Biochemist: A tyrosine sits among the hydrophobic and acidic residues of this helical site. What protein is it part of?

Structural biologist: A hemerythrin-like domain-containing protein from Chromatiaceae, possibly just one domain of it. Every structure and outcome here is computed, with no experiment behind it.

Biochemist: The target sequence is: MGTFANLHEQNHRITELSNVFLYLIEDRAMCDTEVACDVFLAYSKAVKEHIELVDRKLCGKLISHPDQAVKNTANRFLSGSSEIKRIFTAYLKQWCSESQRELTIKNHYDEFVTDTRQMFTLVLDRIERETEHLYPLIRRLEGGGQKAA

The starting design, a 92-residue minibinder, is: SELRKRKMKLFKIFIKTVARLKRLFDAADDDEVSEELKREFERLLRKFAKLLRKLLEVPYDDEEEQEKIVEEMEKVRDELLELERKMIKKMQ

Here is the predicted structure of the unmutated complex.
Amino acid sequence: MGTFANLHEQNHRITELSNVFLYLIEDRAMCDTEVACDVFLAYSKAVKEHIELVDRKLCGKLISHPDQAVKNTANRFLSGSSEIKRIFTAYLKQWCSESQRELTIKNHYDEFVTDTRQMFTLVLDRIERETEHLYPLIRRLEGGGQKAA
Amino acid sequence: SELRKRKMKLFKIFIKTVARLKRLFDAADDDEVSEELKREFERLLRKFAKLLRKLLEVPYDDEEEQEKIVEEMEKVRDELLELERKMIKKMQ
């Protein structure tokens, strides 16, 4: 019960940070500020922490469930987690200097915006699938033990 | 929440004000007054960046601490707005 409230707060924080970052990068000059890189690094950390929590606390329980459909759902989310982590690693390597706390866009702004929007869409789609499919599945399985025989 | 809306409004106004100030400085003549105003602009940007880093380190559910930092950031936003007014008046 408290776990879903915590996950909801994480999703709000991730959405807030993505919206702030999208505002920042619409002005090319703002992309050169330390603020833009700091917001993205916070976004990246929040996403990684959220996905690790979901993978460990929710998907970990489902992997050993006797129902194959439940296991398949968990495996799809775990596979998606690996994909998001790989995309974030590639994005940070290409677009962000953590040591200098600045984005490294140079003359590639259109590619940067495209990559950013694709990555944000993947994360928002993941959060939507968690809310629509994963959380209700967990609730049904935990509530199913209360069924009258 | 009210705090989330407050933060989004703060960032939106800050970003737009900084963008307008950058354009004003790009159009301004190189004189001593413009250079003093530009140094103040850069100081305010550094101050905002330091406050943002503190805000990002606060737990998301600690709204009391977040509000304290947001209030300081709003003061910096207001100083940037006043700087913009000074720059516009100078260029008229």
């Amino acid at each position: 019960m408290g776990t879903f409230a915590n996950l909801h707060e994480q999703n709000h924080r991730i959405t807030e940070l993505s919206n702030v970052f999208l505002y920042l990068i619409e002005d090319r000059a703002m992309c050169d500020t330390e603020v833009a890189c700091d917001v993205f690094l916070a976004y990246s950390k929040a996403v990684k922490e959220h996905i690790e929590l979901v993978d460990r606390k929710l998907c970990g329980k489902l992997i050993s469930h006797p129902d194959q459909a439940v296991k398949n759902t968990a495996n799809r989310f775990l596979s998606g987690s690996s994909e998001i982590k790989r995309i974030f690693t590639a994005y940070l390597k290409q677009w962000c200097s953590e040591s200098q706390r600045e984005l490294t866009i140079k003359n590639h702004y259109d590619e940067f915006v495209t990559d950013t929007r694709q990555m944000f869409t993947l994360v928002l789609d993941r959060i939507e699938r968690e809310t629509e499919h994963l959380y209700p599945l967990i609730r049904r399985l935990e509530g199913g033990g209360q069924k009258a025989a | 929440s009210e705090l989330r809306k407050r933060k989004m409004k703060l960032f939106k106004i800050f970003i737009k004000t900084v963008a307008r100030l950058k354009r004003l400085f790009d159009a301004a003549d190189d004189d001593e007054v413009s250079e003093e105003l530009k140094r103040e602009f850069e100081r305010l940007l550094r101050k905002f960046a330091k406050l943002l880093r503190k805000l990002l380190e606060v737990p998301y559910d600690d709204e009391e601490e977040q509000e304290k930092i947001v209030e300081e950031m709003e003061k910096v936003r207001d100083e940037l707005l006043e700087l913009e007014r000074k720059m516009i008046k100078k260029m008229q």

How do they meet?

Structural biologist: The binder's first helix lies against target V20, Y23, L24 and M30, its second against target E34, V35, D38 and A42, and the following loop against target H12 and R13. Each trial alters the binder and is compared with the baseline, the best design so far.

Biochemist: What does R53N/L56N do?

Structural biologist: It ranks lower. In helix 2, R53 forms salt bridges with target E34 and D38, while L56 rests on target A42. Asparagine supplies neither the charge nor the hydrophobic surface, and the variant cannot be placed reliably. Either substitution could be responsible.

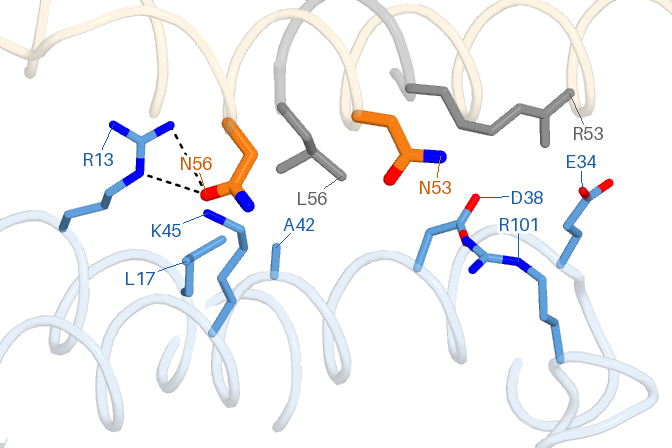
R53N/L56N near target R13, E34, D38 and A42, with old side chains gray, new ones orange and target residues blue. Throughout, dashed lines are the polar contacts of just the one model drawn; the text counts only contacts that most of the models share.

Biochemist: And L56R/D61Y?

Structural biologist: A large predicted loss. It removes loop residue D61's negative charge from beside target E9, but puts a positive one where leucine meets target A42, near target R13. No dependable pose emerges.

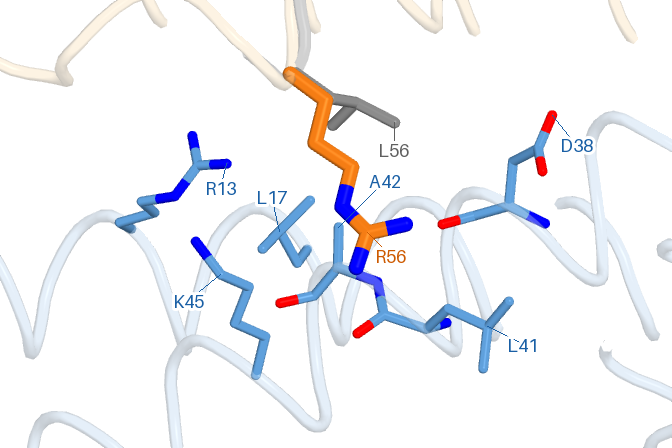
L56R, laid onto the earlier design's pose, near target R13, L17 and A42.

Biochemist: How does R4T/Y60N fare?

Structural biologist: It is predicted to be harmful. R4, in helix 1, touches target H12, and loop residue Y60 lies across target E9, H12 and R13. Both replacements are shorter and may fall out of reach, though the pose is too uncertain to tell.

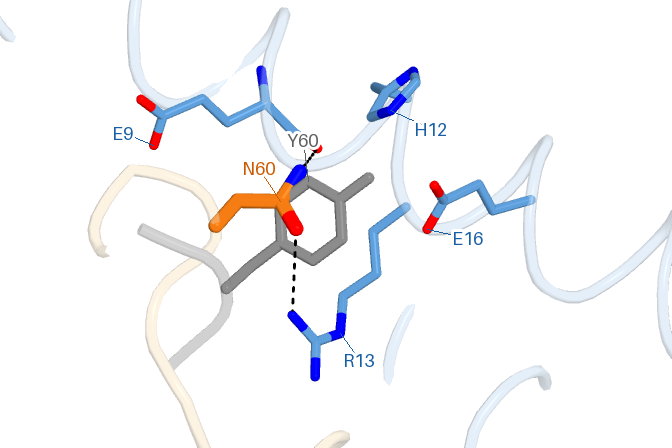
Y60N near target E9, H12 and R13.

Biochemist: What about R4E?

Structural biologist: It ranks lower. Glutamate trades arginine's packing against target H12 for a hydrogen bond, which doesn't explain the drop. Perhaps an acid is unwelcome near target E16.

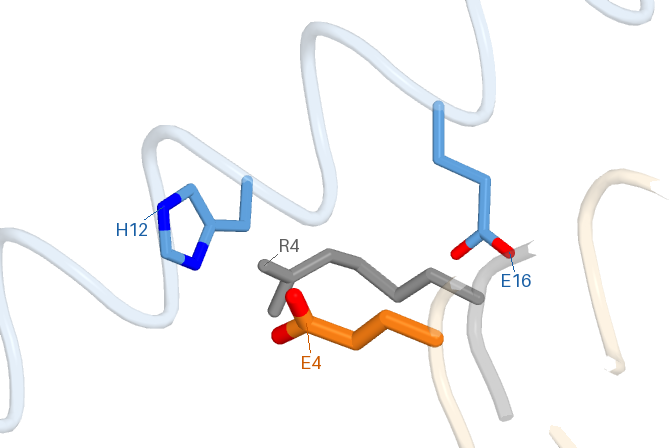
R4E near target H12 and E16.

Biochemist: And L56R alone?

Structural biologist: The predicted loss is large, and the pose is unreliable. So arginine does harm without D61Y, presumably by forcing a charge into a hydrophobic spot beside target R13.

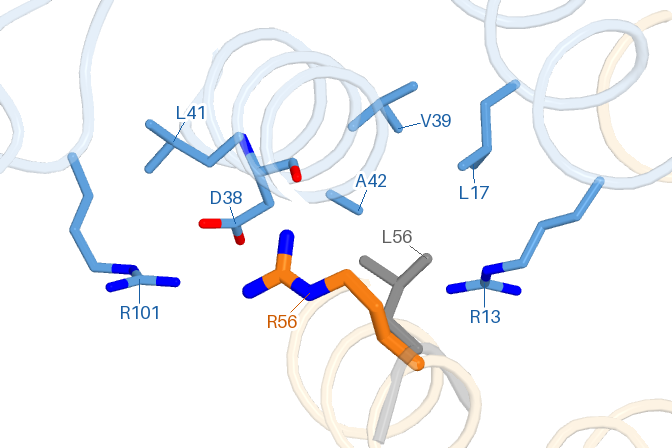
L56R, laid onto the earlier design's pose, near target R13, L17, V39 and A42.

Biochemist: What happens with Y60F?

Structural biologist: It ranks below the baseline. Only the hydroxyl goes, yet the binder no longer has a clear placement. That group may suit the polar surroundings of target E9, H12 and R13, although no specific hydrogen bond accounts for it.

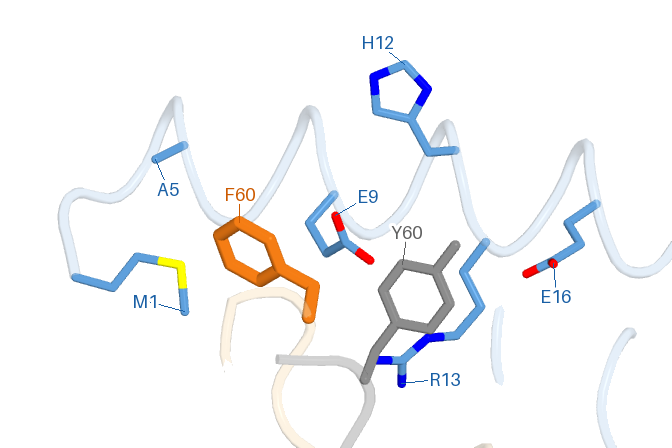
Y60F near target E9, H12, R13 and E16.

Biochemist: And A19K/Y60F?

Structural biologist: That is a predicted loss too. A19, in helix 1, only grazes target D27. Lysine could in principle pair with that acid, but it fails to rescue Y60F, and the pose stays uncertain.

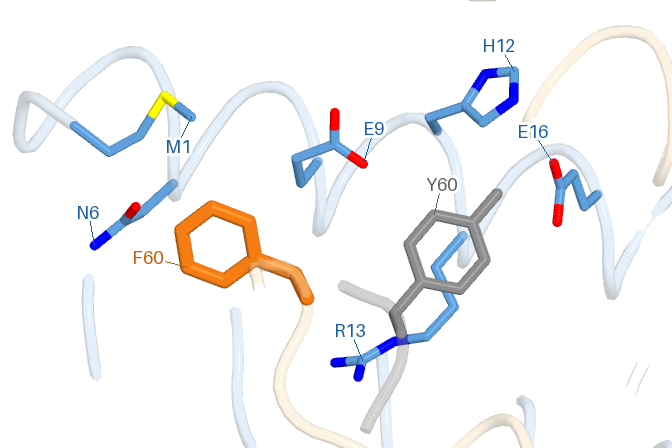
Y60F near target E9, H12 and R13.

Biochemist: What does L56F/D61S do?

Structural biologist: It ranks higher and becomes the baseline. F56 keeps leucine's contact with target A42 and its backbone hydrogen bond to target R13, and adds packing against target R13 and L17. Binder V58 gains a backbone hydrogen bond to that same arginine, while S61 removes the like charge beside target E9. Fuller packing and less repulsion are both plausible, and the trial cannot separate them.

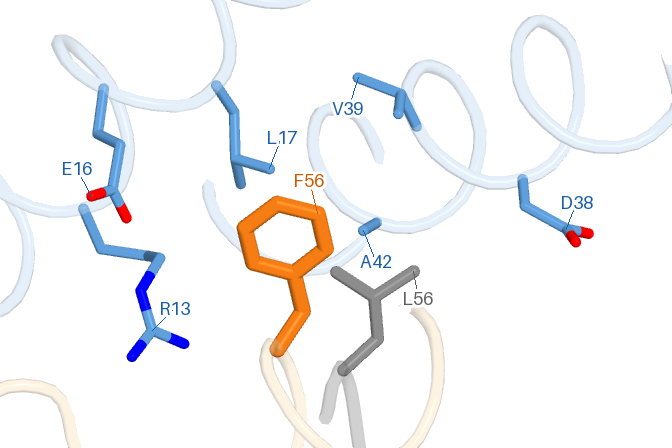
L56F near target R13, L17 and A42.

Biochemist: How about K12Y/A27E?

Structural biologist: The pair is predicted to be harmful. K12, in helix 1, lies against target Y23, and tyrosine loses that contact. Position 27 makes no lasting contact either way. Binder A19 now touches target M30, apparently without compensating.

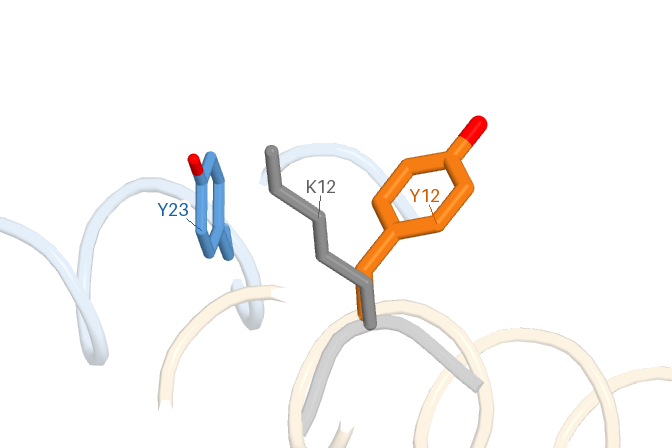
K12Y near target Y23.

Biochemist: And A49Y?

Structural biologist: It ranks far lower. A49, in helix 2, sits against target E34. Tyrosine reaches target V35 and hydrogen-bonds to target D38 and R101, but binder R53 loses its salt bridge to target E34, and binder F14 leaves target V35. The ring seems to make its contacts at its neighbours' expense.

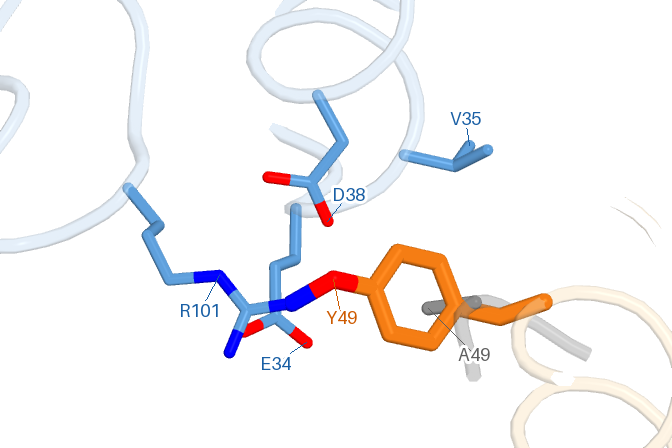
A49Y near target E34, V35, D38 and R101.

Biochemist: What comes of V18G/K22F?

Structural biologist: A predicted gain, and both substitutions carry forward. In helix 1, glycine gives up most of valine's contact with target M30. Where lysine touched only target A29, F22 covers target A29, M30 and T33. Binder R4 also gains a hydrogen bond to target H12, though binder F14 and F56 each shed a contact. The ring probably suits this largely nonpolar patch, but neither substitution is tested alone.

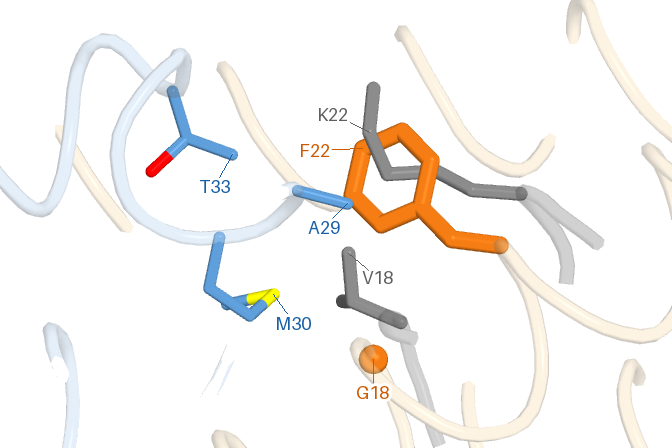
V18G/K22F near target A29, M30 and T33.

Biochemist: What about I15L?

Structural biologist: It ranks lower. I15, in helix 1, touches both target Y23 and L24, whereas leucine keeps only L24. Binder F48 also slips off target V35. With size unchanged, the branching appears to matter.

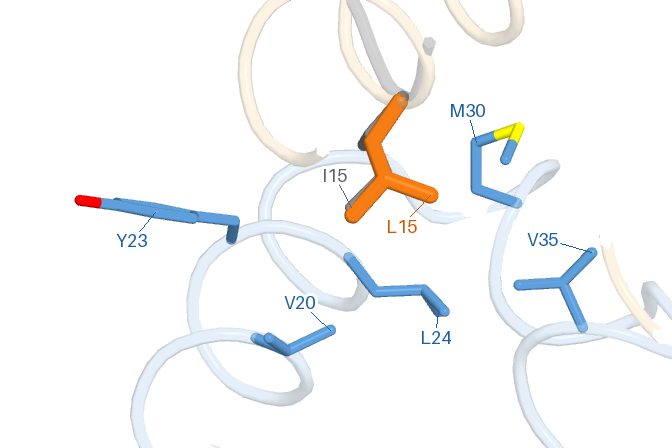
I15L near target V20, Y23 and L24.

Biochemist: And I15K/F48I?

Structural biologist: The design ranks far lower, with no trustworthy pose. Lysine brings a charge to the hydrophobic contact with target Y23 and L24, while helix 2 loses the ring that meets target V35. Both could contribute.

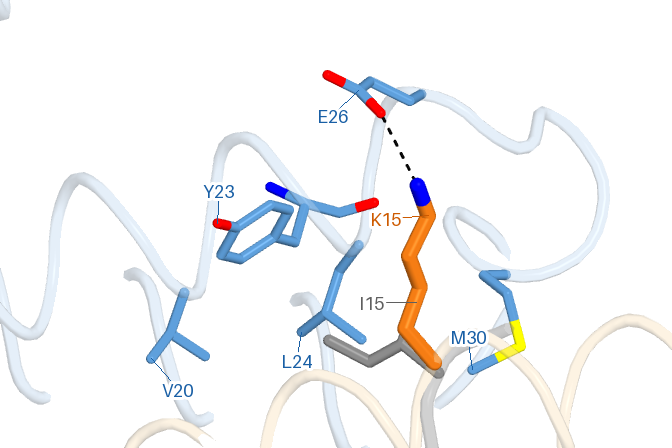
I15K near target V20, Y23 and L24.

Biochemist: How does F22A/R46M do?

Structural biologist: It brings a large predicted loss. Alanine merely brushes target A29, abandoning target M30 and T33. Position 46, in helix 2, hardly reaches target E34 before or after, so the missing ring is the likelier cause.

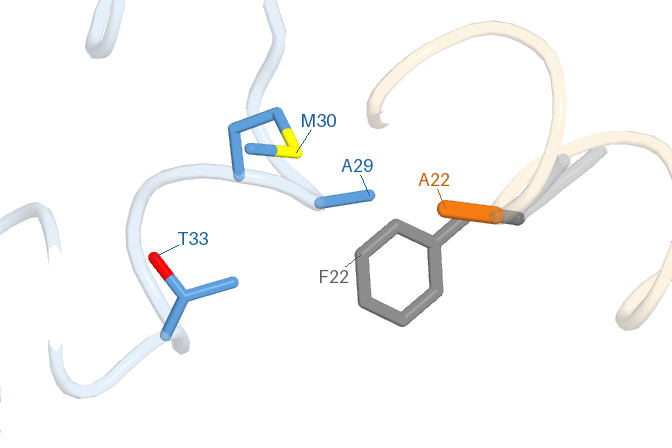
F22A near target A29, M30 and T33.

Biochemist: And A49L?

Structural biologist: It is predicted to be very harmful. Leucine keeps alanine's contacts with target E34 and V35 and adds D38, but binder M8, F48 and R53 lose packing on target V20, V35 and D38, respectively. As with tyrosine, extra bulk seems to disturb how the helices sit.

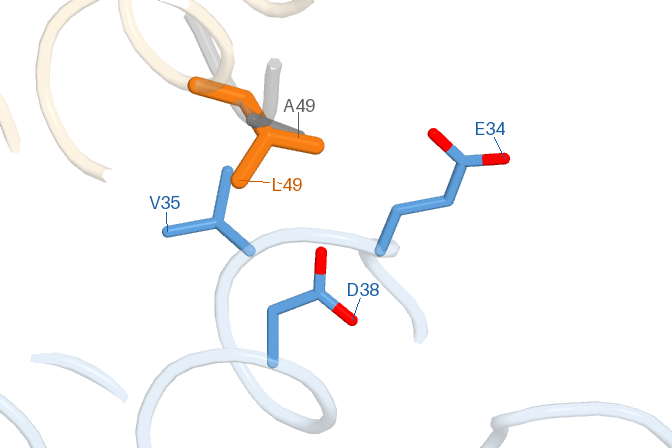
A49L near target E34, V35 and D38.

Biochemist: What does K12T/R53Y do?

Structural biologist: It falls far below the baseline. K12 now both packs against and hydrogen-bonds to target Y23, which threonine scarcely reaches. Tyrosine forfeits R53's salt bridges to target E34 and D38. Removing the like charge near target R101 evidently cannot offset the combined loss.

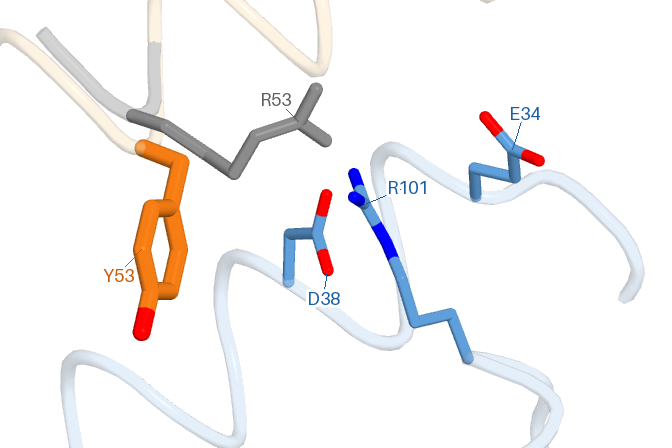
R53Y near target E34, D38 and R101.

Biochemist: And G18T/V58K?

Structural biologist: A predicted loss. Threonine restores packing on target M30, and K58 keeps the loop's backbone hydrogen bond to target R13. Binder F14 regains target V35, but binder F48 and A49 lose it. That suggests a shifted fit, with the cause unresolved.

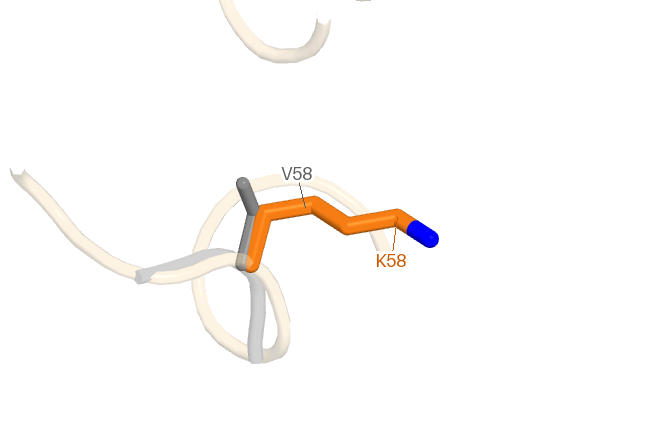
V58K, with no target residue close enough to be drawn.

Biochemist: What about K16D?

Structural biologist: It ranks higher and is kept. K16, in helix 1, has no stable partner, whereas aspartate packs against target Y23 and hydrogen-bonds to it, a natural pairing for a carboxylate and a phenol. Binder M8 lets go of that tyrosine, but binder F14 picks up target V35 and binder L52 reaches target D38.

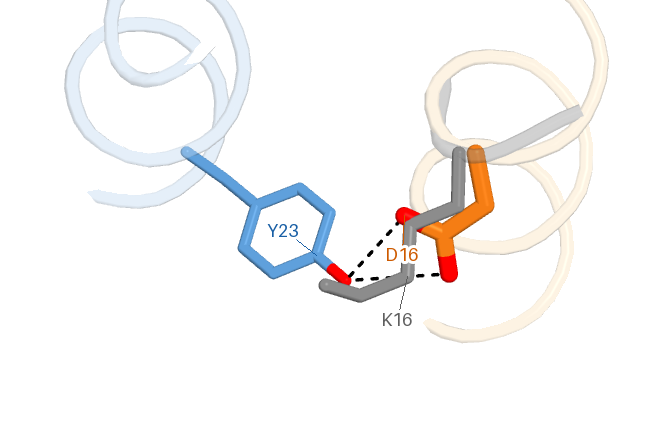
K16D near target Y23.

Biochemist: Which design comes out best overall?

Structural biologist: The one carrying K16D/V18G/K22F/L56F/D61S. It ranks far above the start, with a confidently predicted interface.

Its sequence is: SELRKRKMKLFKIFIDTGARLFRLFDAADDDEVSEELKREFERLLRKFAKLLRKLFEVPYSDEEEQEKIVEEMEKVRDELLELERKMIKKMQ

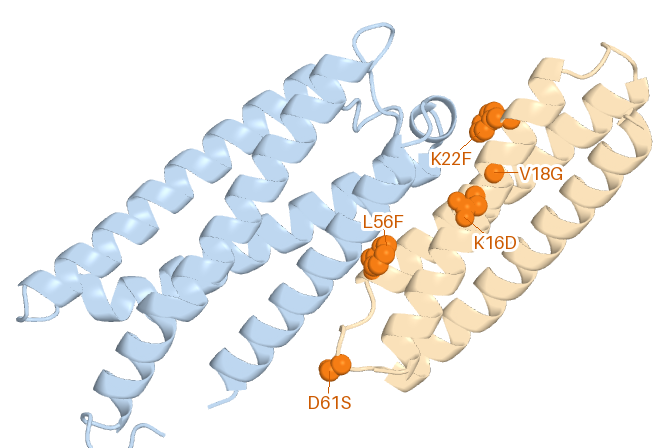
The final complex, with the target pale blue, the binder pale orange and side chains that differ from the start as orange spheres.

Biochemist: So what does this target want from a binder?

Structural biologist: The predictions favor surrounding target Y23 with binder I15 for shape, D16 for a hydrogen bond and, less certainly, K12. They favor phenylalanines at binder 22, over target A29, M30 and T33, and at binder 56, against target L17 and A42, though each arrives with a partner substitution, G18 and S61 respectively. Binder M8 and F11 cover target V20, and binder F14 and F48 cover target V35.

For the polar parts, they favor binder R53 facing target E34 and D38, and binder R4 and Y60, hydroxyl included, beside target H12. Binder 49 should stay small. Avoid arginine at binder 56, glutamate at 4 and even leucine at 15, and distrust a new contact that costs its neighbours theirs.